# Side-chain changes in a nanobody against methionine–tRNA ligase

The target is methionine–tRNA ligase from Bacillota.

Target sequence: MNEDIKIEPISEEFVDFETFSKSDFRVVKIKDCVAVPKSTKLLQFTLDDGTENERTILSGIHAYYEPEDLIGKNVIAILNLPPRKMMGIDSCGMLLSAVYNVGEEEKLHLMIVDENIPAGAKLY

Starting nanobody, numbered sequentially: ELQLVESGGGLVQAGGSLTVSCAASGRTFSKYNLGWSRQAPGKERELVAGINVISVAKYADSVKGRFTISRDNAKNTLYLQMNSLKPEDTAMYYCAAHFRFEPLAAFLELVDYWGQGTQVTVSG

Predicted complex (target, then binder):
Amino acid sequence: MNEDIKIEPISEEFVDFETFSKSDFRVVKIKDCVAVPKSTKLLQFTLDDGTENERTILSGIHAYYEPEDLIGKNVIAILNLPPRKMMGIDSCGMLLSAVYNVGEEEKLHLMIVDENIPAGAKLY
Amino acid sequence: ELQLVESGGGLVQAGGSLTVSCAASGRTFSKYNLGWSRQAPGKERELVAGINVISVAKYADSVKGRFTISRDNAKNTLYLQMNSLKPEDTAMYYCAAHFRFEPLAAFLELVDYWGQGTQVTVSG
Repeated sequence: MNEDIKIEPISEEFVDFETFSKSDFRVVKIKDCVAVPKSTKLLQFTLDDGTENERTILSGIHAYYEPEDLIGKNVIAILNLPPRKMMGIDSCGMLLSAVYNVGEEEKLHLMIVDENIPAGAKLY
Repeated sequence: ELQLVESGGGLVQAGGSLTVSCAASGRTFSKYNLGWSRQAPGKERELVAGINVISVAKYADSVKGRFTISRDNAKNTLYLQMNSLKPEDTAMYYCAAHFRFEPLAAFLELVDYWGQGTQVTVSG
């Protein structure tokens, strides 16, 4: 039987380069990851973004990952979104994932990248 | 900002059918995961059905086979077709949306926009 893979079509809308270039995408390192209290879905990430300060991002991917499996991984984030409060915690950015469906099942893969890339390296 | 307005609720006899609708205005509807939740008096709000950006649906066990969620991105409208209605389906039904970069599994914990609700009452 063939797999029933469903992927969102590529956008038919163009974005100009100036608008695209305003987004600050970087490699960040997961220093710590914990489940958010009173949530079954949210993980709280403490990230090395290449600066001297730790960065906090929350993401609803607990159904796909256990915290202990993510600590130490390099991942991709957009860092210059306005902070958003989630369960009383400021989430400062967003981790990138690839999402598709197989039949009725939604699949998600966090963008885990080469361990040799220094934290804070910028994507172009 | 996305604004959501439900309609189509009402009184229906057990075994009957009803369609509720959710009209959206403001931001681009197609970029959101969408869903219906419900809350009966004295009970917690529960997810009834969710639908992701590529129209793949997920249902609560209590409504599988009876309810169908769908979206029409051209009309900025979300639908819930409810068949074989039971008195226990009586509730206020709420339309909800969240950013498409979060998985559908985390829907209720990450809702960005709620509607004000439409009442569905199923009498025996």

Nothing here is measured in the laboratory: every structure is computed, and every effect is judged from the predicted interface.

## Round 1: E102T

In essence, E102T moves predicted binding neither up nor down, and the starting design remains the baseline. Binder E102, in CDR3, hydrogen-bonds to the backbone of target G60, whereas the shorter threonine finds no lasting partner. Nearby, binder R100 gains packing against target R84, and binder F101 shifts from target M94 to V99. The hydrogen bond appears dispensable, or else these adjustments offset its loss.

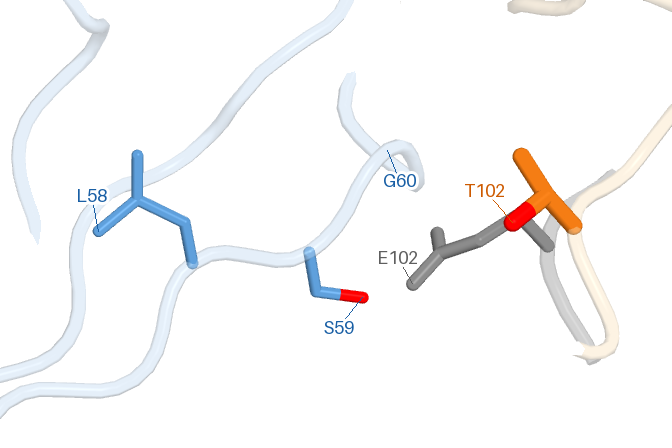
E102T beside target L58, S59 and G60, with the old side chain gray, the new one orange and target residues blue. Here and below, any dashes link polar atoms that lie close in one sampled model; a bond that most other predictions lack is treated as absent in the text.

## Round 2: R100N

The binder with R100N is predicted to be comparable to the baseline, and the change is not kept. In CDR3, R100 forms a salt bridge with target E8, which the neutral asparagine only grazes. Binder N52 also loses its hydrogen bond to target E106. Neither interaction seems essential here.

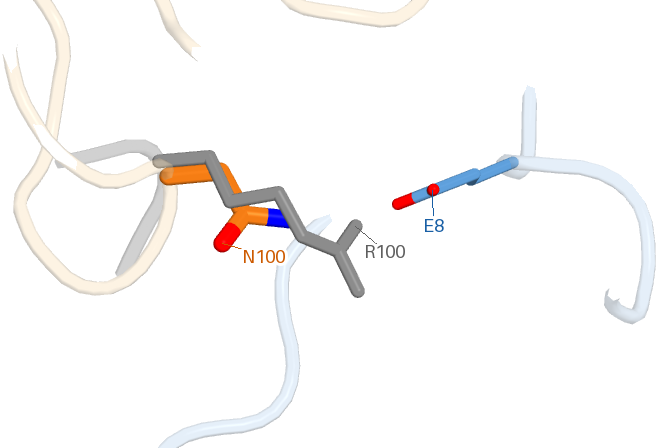
R100N beside target E8.

## Round 3: V56L and E102Y

The main point about V56L with E102Y is that the pair leaves the modelled interaction about as strong as before, so the baseline stands. In CDR2, leucine keeps valine's packing against target N101 and E104 and also reaches E105. Tyrosine exchanges the bond to target G60 for a hydrogen bond to R84 and packing against M94. Both larger side chains seem to fit, without net benefit.

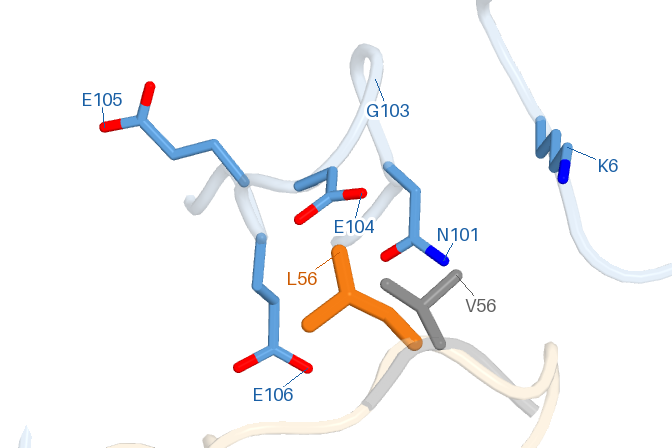
V56L among target K6, N101 and G103 to E106.

## Round 4: E109A and L110H

Together, E109A and L110H push predicted binding sharply downward and are discarded. In the baseline's CDR3, E109 hydrogen-bonds to target S39 and the K41 backbone, and packs against both residues. Binder L110 rests on target L42 and M86, while its backbone bonds to R84. The variant cannot be placed reliably on the target. Alanine removes a hydrogen-bonding group and histidine brings polarity to a hydrophobic patch, so either could be responsible.

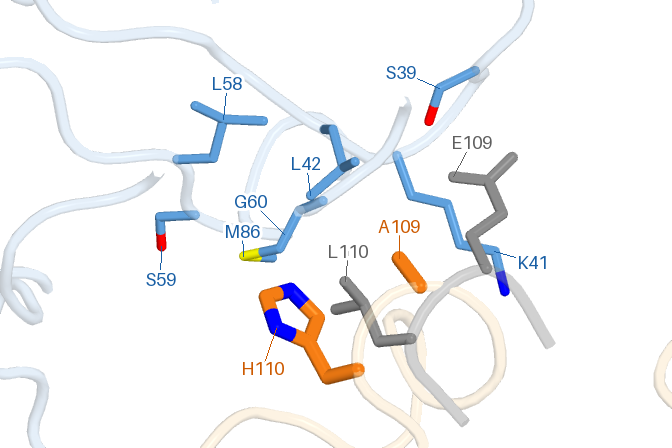
E109A and L110H with target residues including S39, K41, L42 and M86.

## Round 5: R100S

The binder with R100S roughly matches the baseline in predicted binding and does not replace it. Serine makes no persistent target contact, so the salt bridge to target E8 disappears, as does the bond between binder N52 and target E106. As in round 2, a small polar residue appears sufficient.

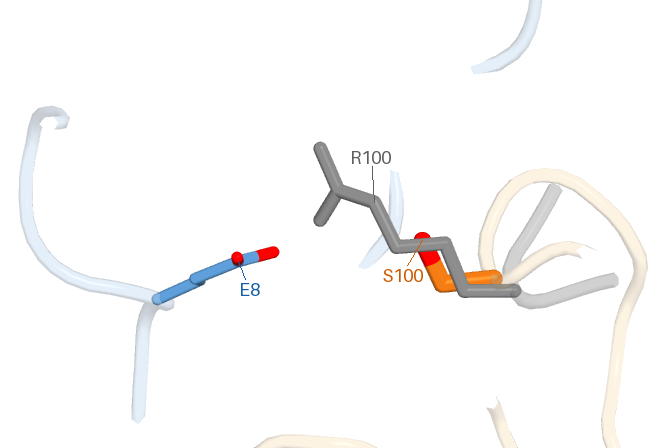
R100S beside target E8.

## Round 6: R100G

The finding for R100G is that it weakens the predicted interaction, and it is dropped. The arginine that pairs with target E8 is gone, and no dependable binding geometry emerges. Since asparagine and serine give up that salt bridge at no evident cost, a likelier cause is that glycine makes CDR3 too flexible.

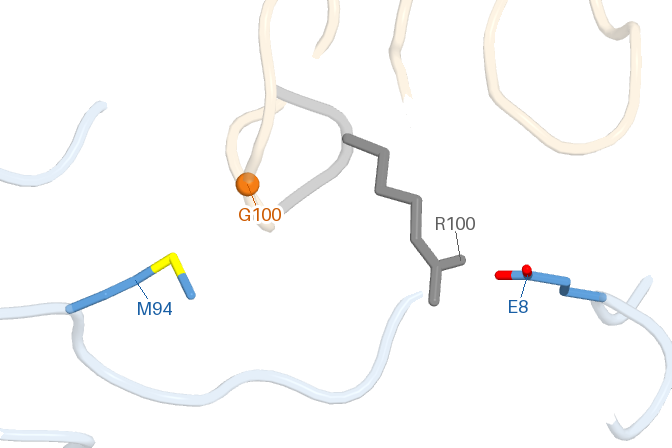
R100G with target E8 and M94.

## Round 7: F101L

Overall, F101L leaves predicted binding where it is, and the baseline is unchanged. The CDR3 phenylalanine lies against target M94, whereas leucine only brushes M94 and V99. Binder E109 meanwhile gains packing against target L42. The aromatic ring seems unnecessary, at least when another hydrophobic group replaces it.

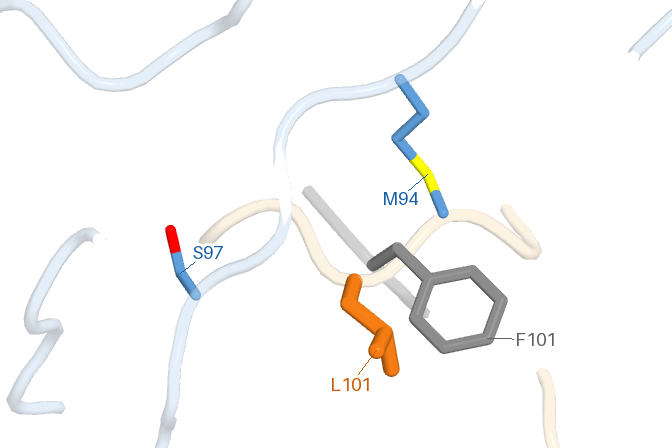
F101L with target M94 and S97.

## Round 8: R100T and P103A

The binder with R100T and P103A is computed to be on a par with the baseline, and neither change is retained. Threonine loses the salt bridge to target E8 and settles on no other partner. Binder P103, also in CDR3, nestles among target G60, I61, Y64 and L108, of which alanine keeps only Y64. The contacts do not explain why this loss of packing is tolerated.

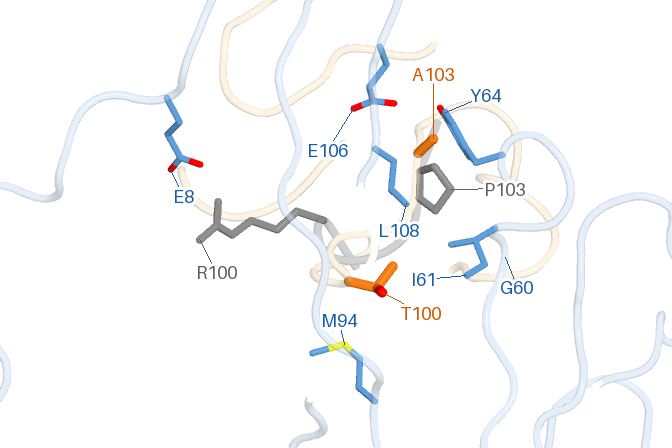
R100T and P103A with target residues including E8, G60, I61, Y64 and L108.

## Round 9: I54Y and L104K

What matters about I54Y with L104K is that the pair weakens the predicted interaction, so it is set aside. In the baseline, I54 in CDR2 sits against target K6, E8 and N101, and L104 in CDR3 bonds through its backbone to target E106. The variant's placement is uncertain. Tyrosine may be too bulky, or lysine's charge may unsettle the loop, but this round cannot separate them.

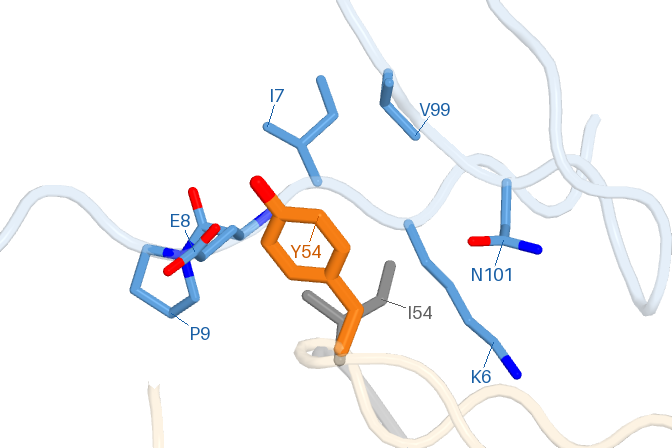
I54Y, with the variant laid onto the earlier design's pose, near target K6 to P9, V99 and N101.

## Round 10: E109R

On its own, E109R drives predicted binding steeply downward and is rejected. Glutamate hydrogen-bonds to target S39 and the K41 backbone, while the arginine variant yields no trustworthy complex. Arginine is longer, cannot accept hydrogen bonds as a carboxylate does, and brings positive charge near target K41. This sensitivity suggests that E109A may contribute to the loss in round 4.

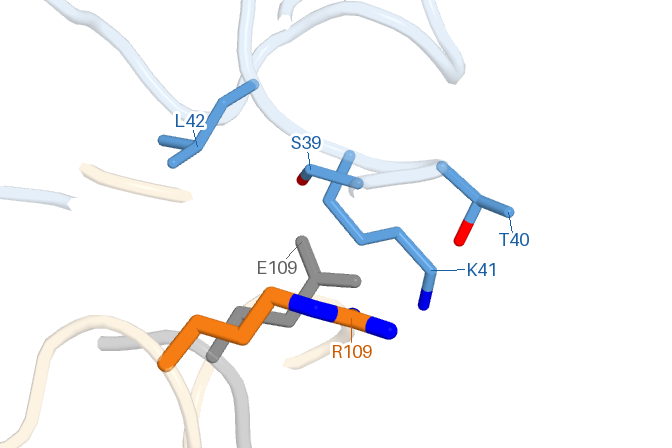
E109R beside target S39, T40, K41 and L42.

## Round 11: I54Y and R100N

The binder with I54Y and R100N is expected to bind more weakly than the baseline, which stays. The changes replace the isoleucine lying against target K6, E8 and N101 and the arginine paired with E8, and the new contacts cannot be assigned with confidence. Because R100N alone is neutral, suspicion falls on tyrosine, whose ring may crowd this site, although a joint effect remains possible.

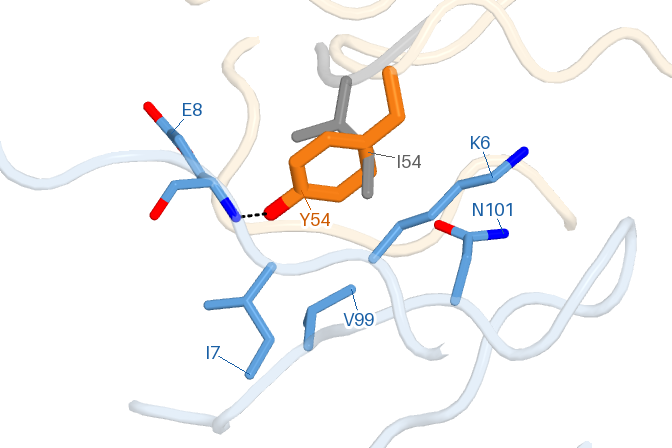
I54Y near target K6, I7, E8, V99 and N101.

## Round 12: I54V

Put simply, I54V pushes predicted binding far upward, and this variant becomes the baseline. Valine keeps the packing against target K6 and E8, gives up N101, and gains a hydrogen bond from its own backbone to K6. In CDR3, binder R100 now lies along target L81 and R84 and bonds to the P82 backbone, while binder F101 leaves target M94.

Valine is branched like isoleucine but has one carbon fewer. The smaller group may let CDR2 settle closer to the target and CDR3 adjust in turn, a reading consistent with the losses in both I54Y variants.

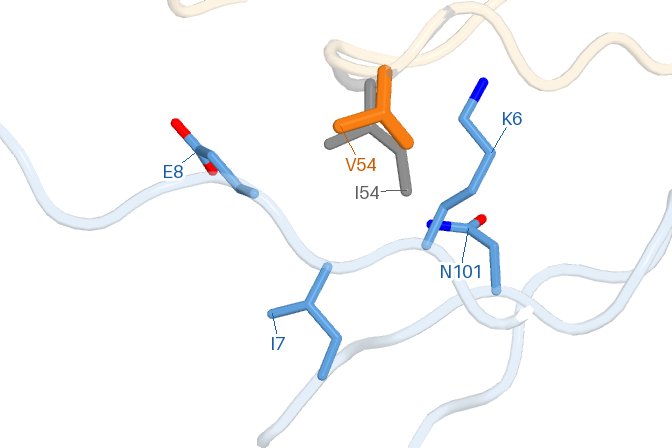
I54V near target K6, I7, E8 and N101.

## Round 13: F99D and A105I

The binder with F99D and A105I is predicted to bind more strongly than the I54V baseline, and both CDR3 changes are carried forward. Binder F99 has no stable partner in that baseline, whereas aspartate forms a salt bridge with target R84. At position 105, a backbone hydrogen bond to target K41 gives way to isoleucine packing against A63, in a helix. Binder P103, E109 and D112 also gain packing against target I61, L42 and R84, respectively. Charge pairing and added hydrophobic contact are both plausible causes, and neither is tested alone.

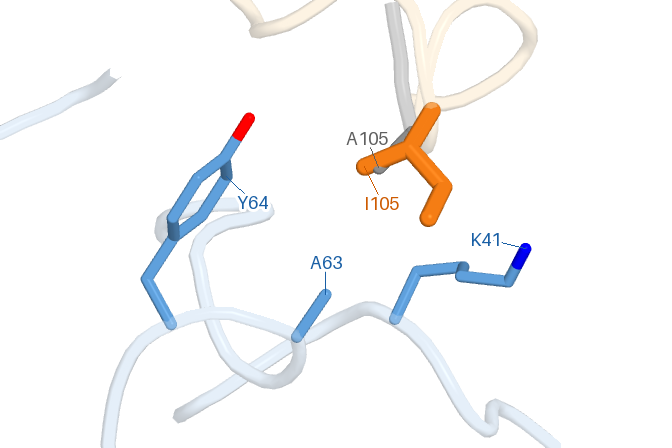
A105I with target K41, A63 and Y64.

## Round 14: V53H and R100Q

The result for V53H with R100Q is a weaker predicted interaction, and the baseline is retained. In CDR2, histidine keeps valine's packing against target E8 and adds a hydrogen bond to it. Glutamine still lies along target L81 and R84, reaches M94 and removes a positive charge close to R84, but lacks arginine's bond to the P82 backbone.

The salt bridge from binder D99 to target R84 also disappears, as does the packing of binder L104 and E109 against target E106 and L42, respectively. These losses may outweigh the gains, though neither change can be singled out.

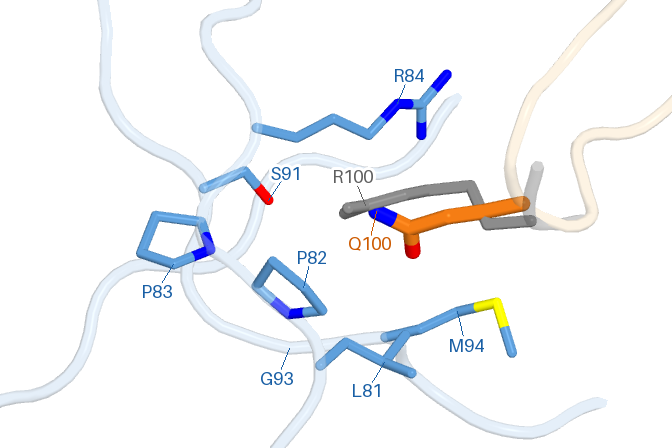
R100Q with target residues including L81, P82, R84 and M94.

## Round 15: N52Y and E109Y

In combination, N52Y and E109Y send predicted binding far downward and are not adopted. In the baseline, N52 in CDR2 hydrogen-bonds to target N101 and E106, and binder E109 rests against target K41 and L42. No reliable arrangement is found for the variant. Losing the glutamate would fit rounds 4 and 10 as an explanation, but a bulky ring at position 52 may also contribute.

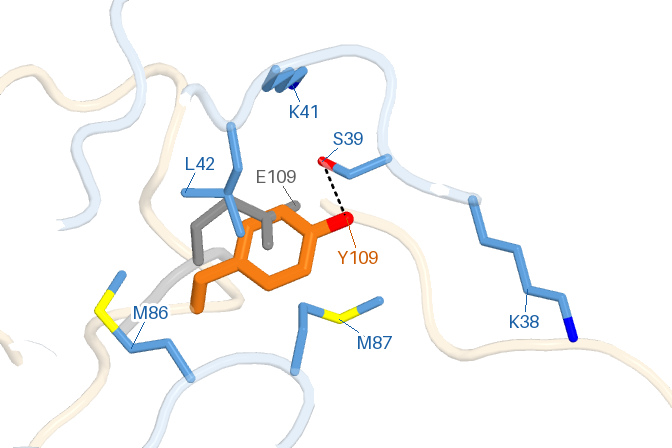
E109Y among target K38, S39, K41, L42, M86 and M87.

## Final design: I54V, F99D and A105I

The best design overall comes from round 13. Its interface is modelled with confidence, and its predicted binding is far stronger than that of the starting nanobody.

Final sequence: ELQLVESGGGLVQAGGSLTVSCAASGRTFSKYNLGWSRQAPGKERELVAGINVVSVAKYADSVKGRFTISRDNAKNTLYLQMNSLKPEDTAMYYCAAHDRFEPLIAFLELVDYWGQGTQVTVSG

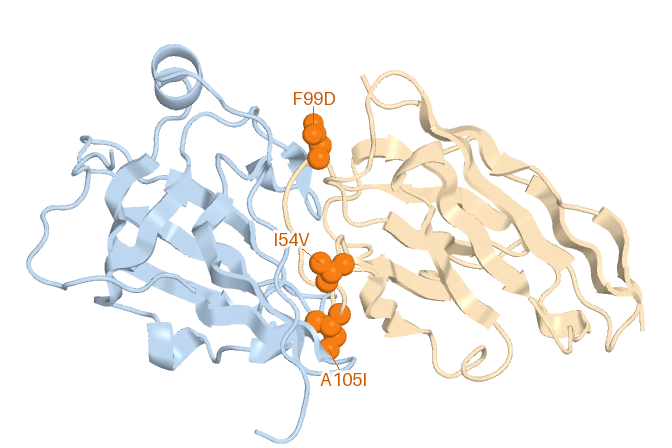
The final complex, with the target pale blue, the binder pale orange and the side chains from I54V, F99D and A105I as orange spheres.

## What the predictions favor

In CDR2, the predictions favor a compact hydrophobic residue at position 54, with valine against target K6 and E8 giving the clearest gain. Binder N52 bonds to target N101 and E106, and K31 in CDR1 pairs with target E8 in the final model, though neither is changed in isolation.

CDR3 carries most of the interface. The favored design has glutamate at 109 beside target K41 and L42, and leucine at 110 against target M86. Aspartates at 99 and 112 pair with target R84, and isoleucine at 105 meets target A63. Support for binder D99 and I105 is joint, and D112 is untested. Binder positions 56 and 100 to 103 accept several substitutions in the starting design, although R100 may matter more once it bonds to target P82.

The predictions argue against replacing binder E109, particularly with arginine, and against glycine at 100 or tyrosine at 54. N52Y, V53H, R100Q, L104K and L110H appear only in unfavorable pairs and warrant caution.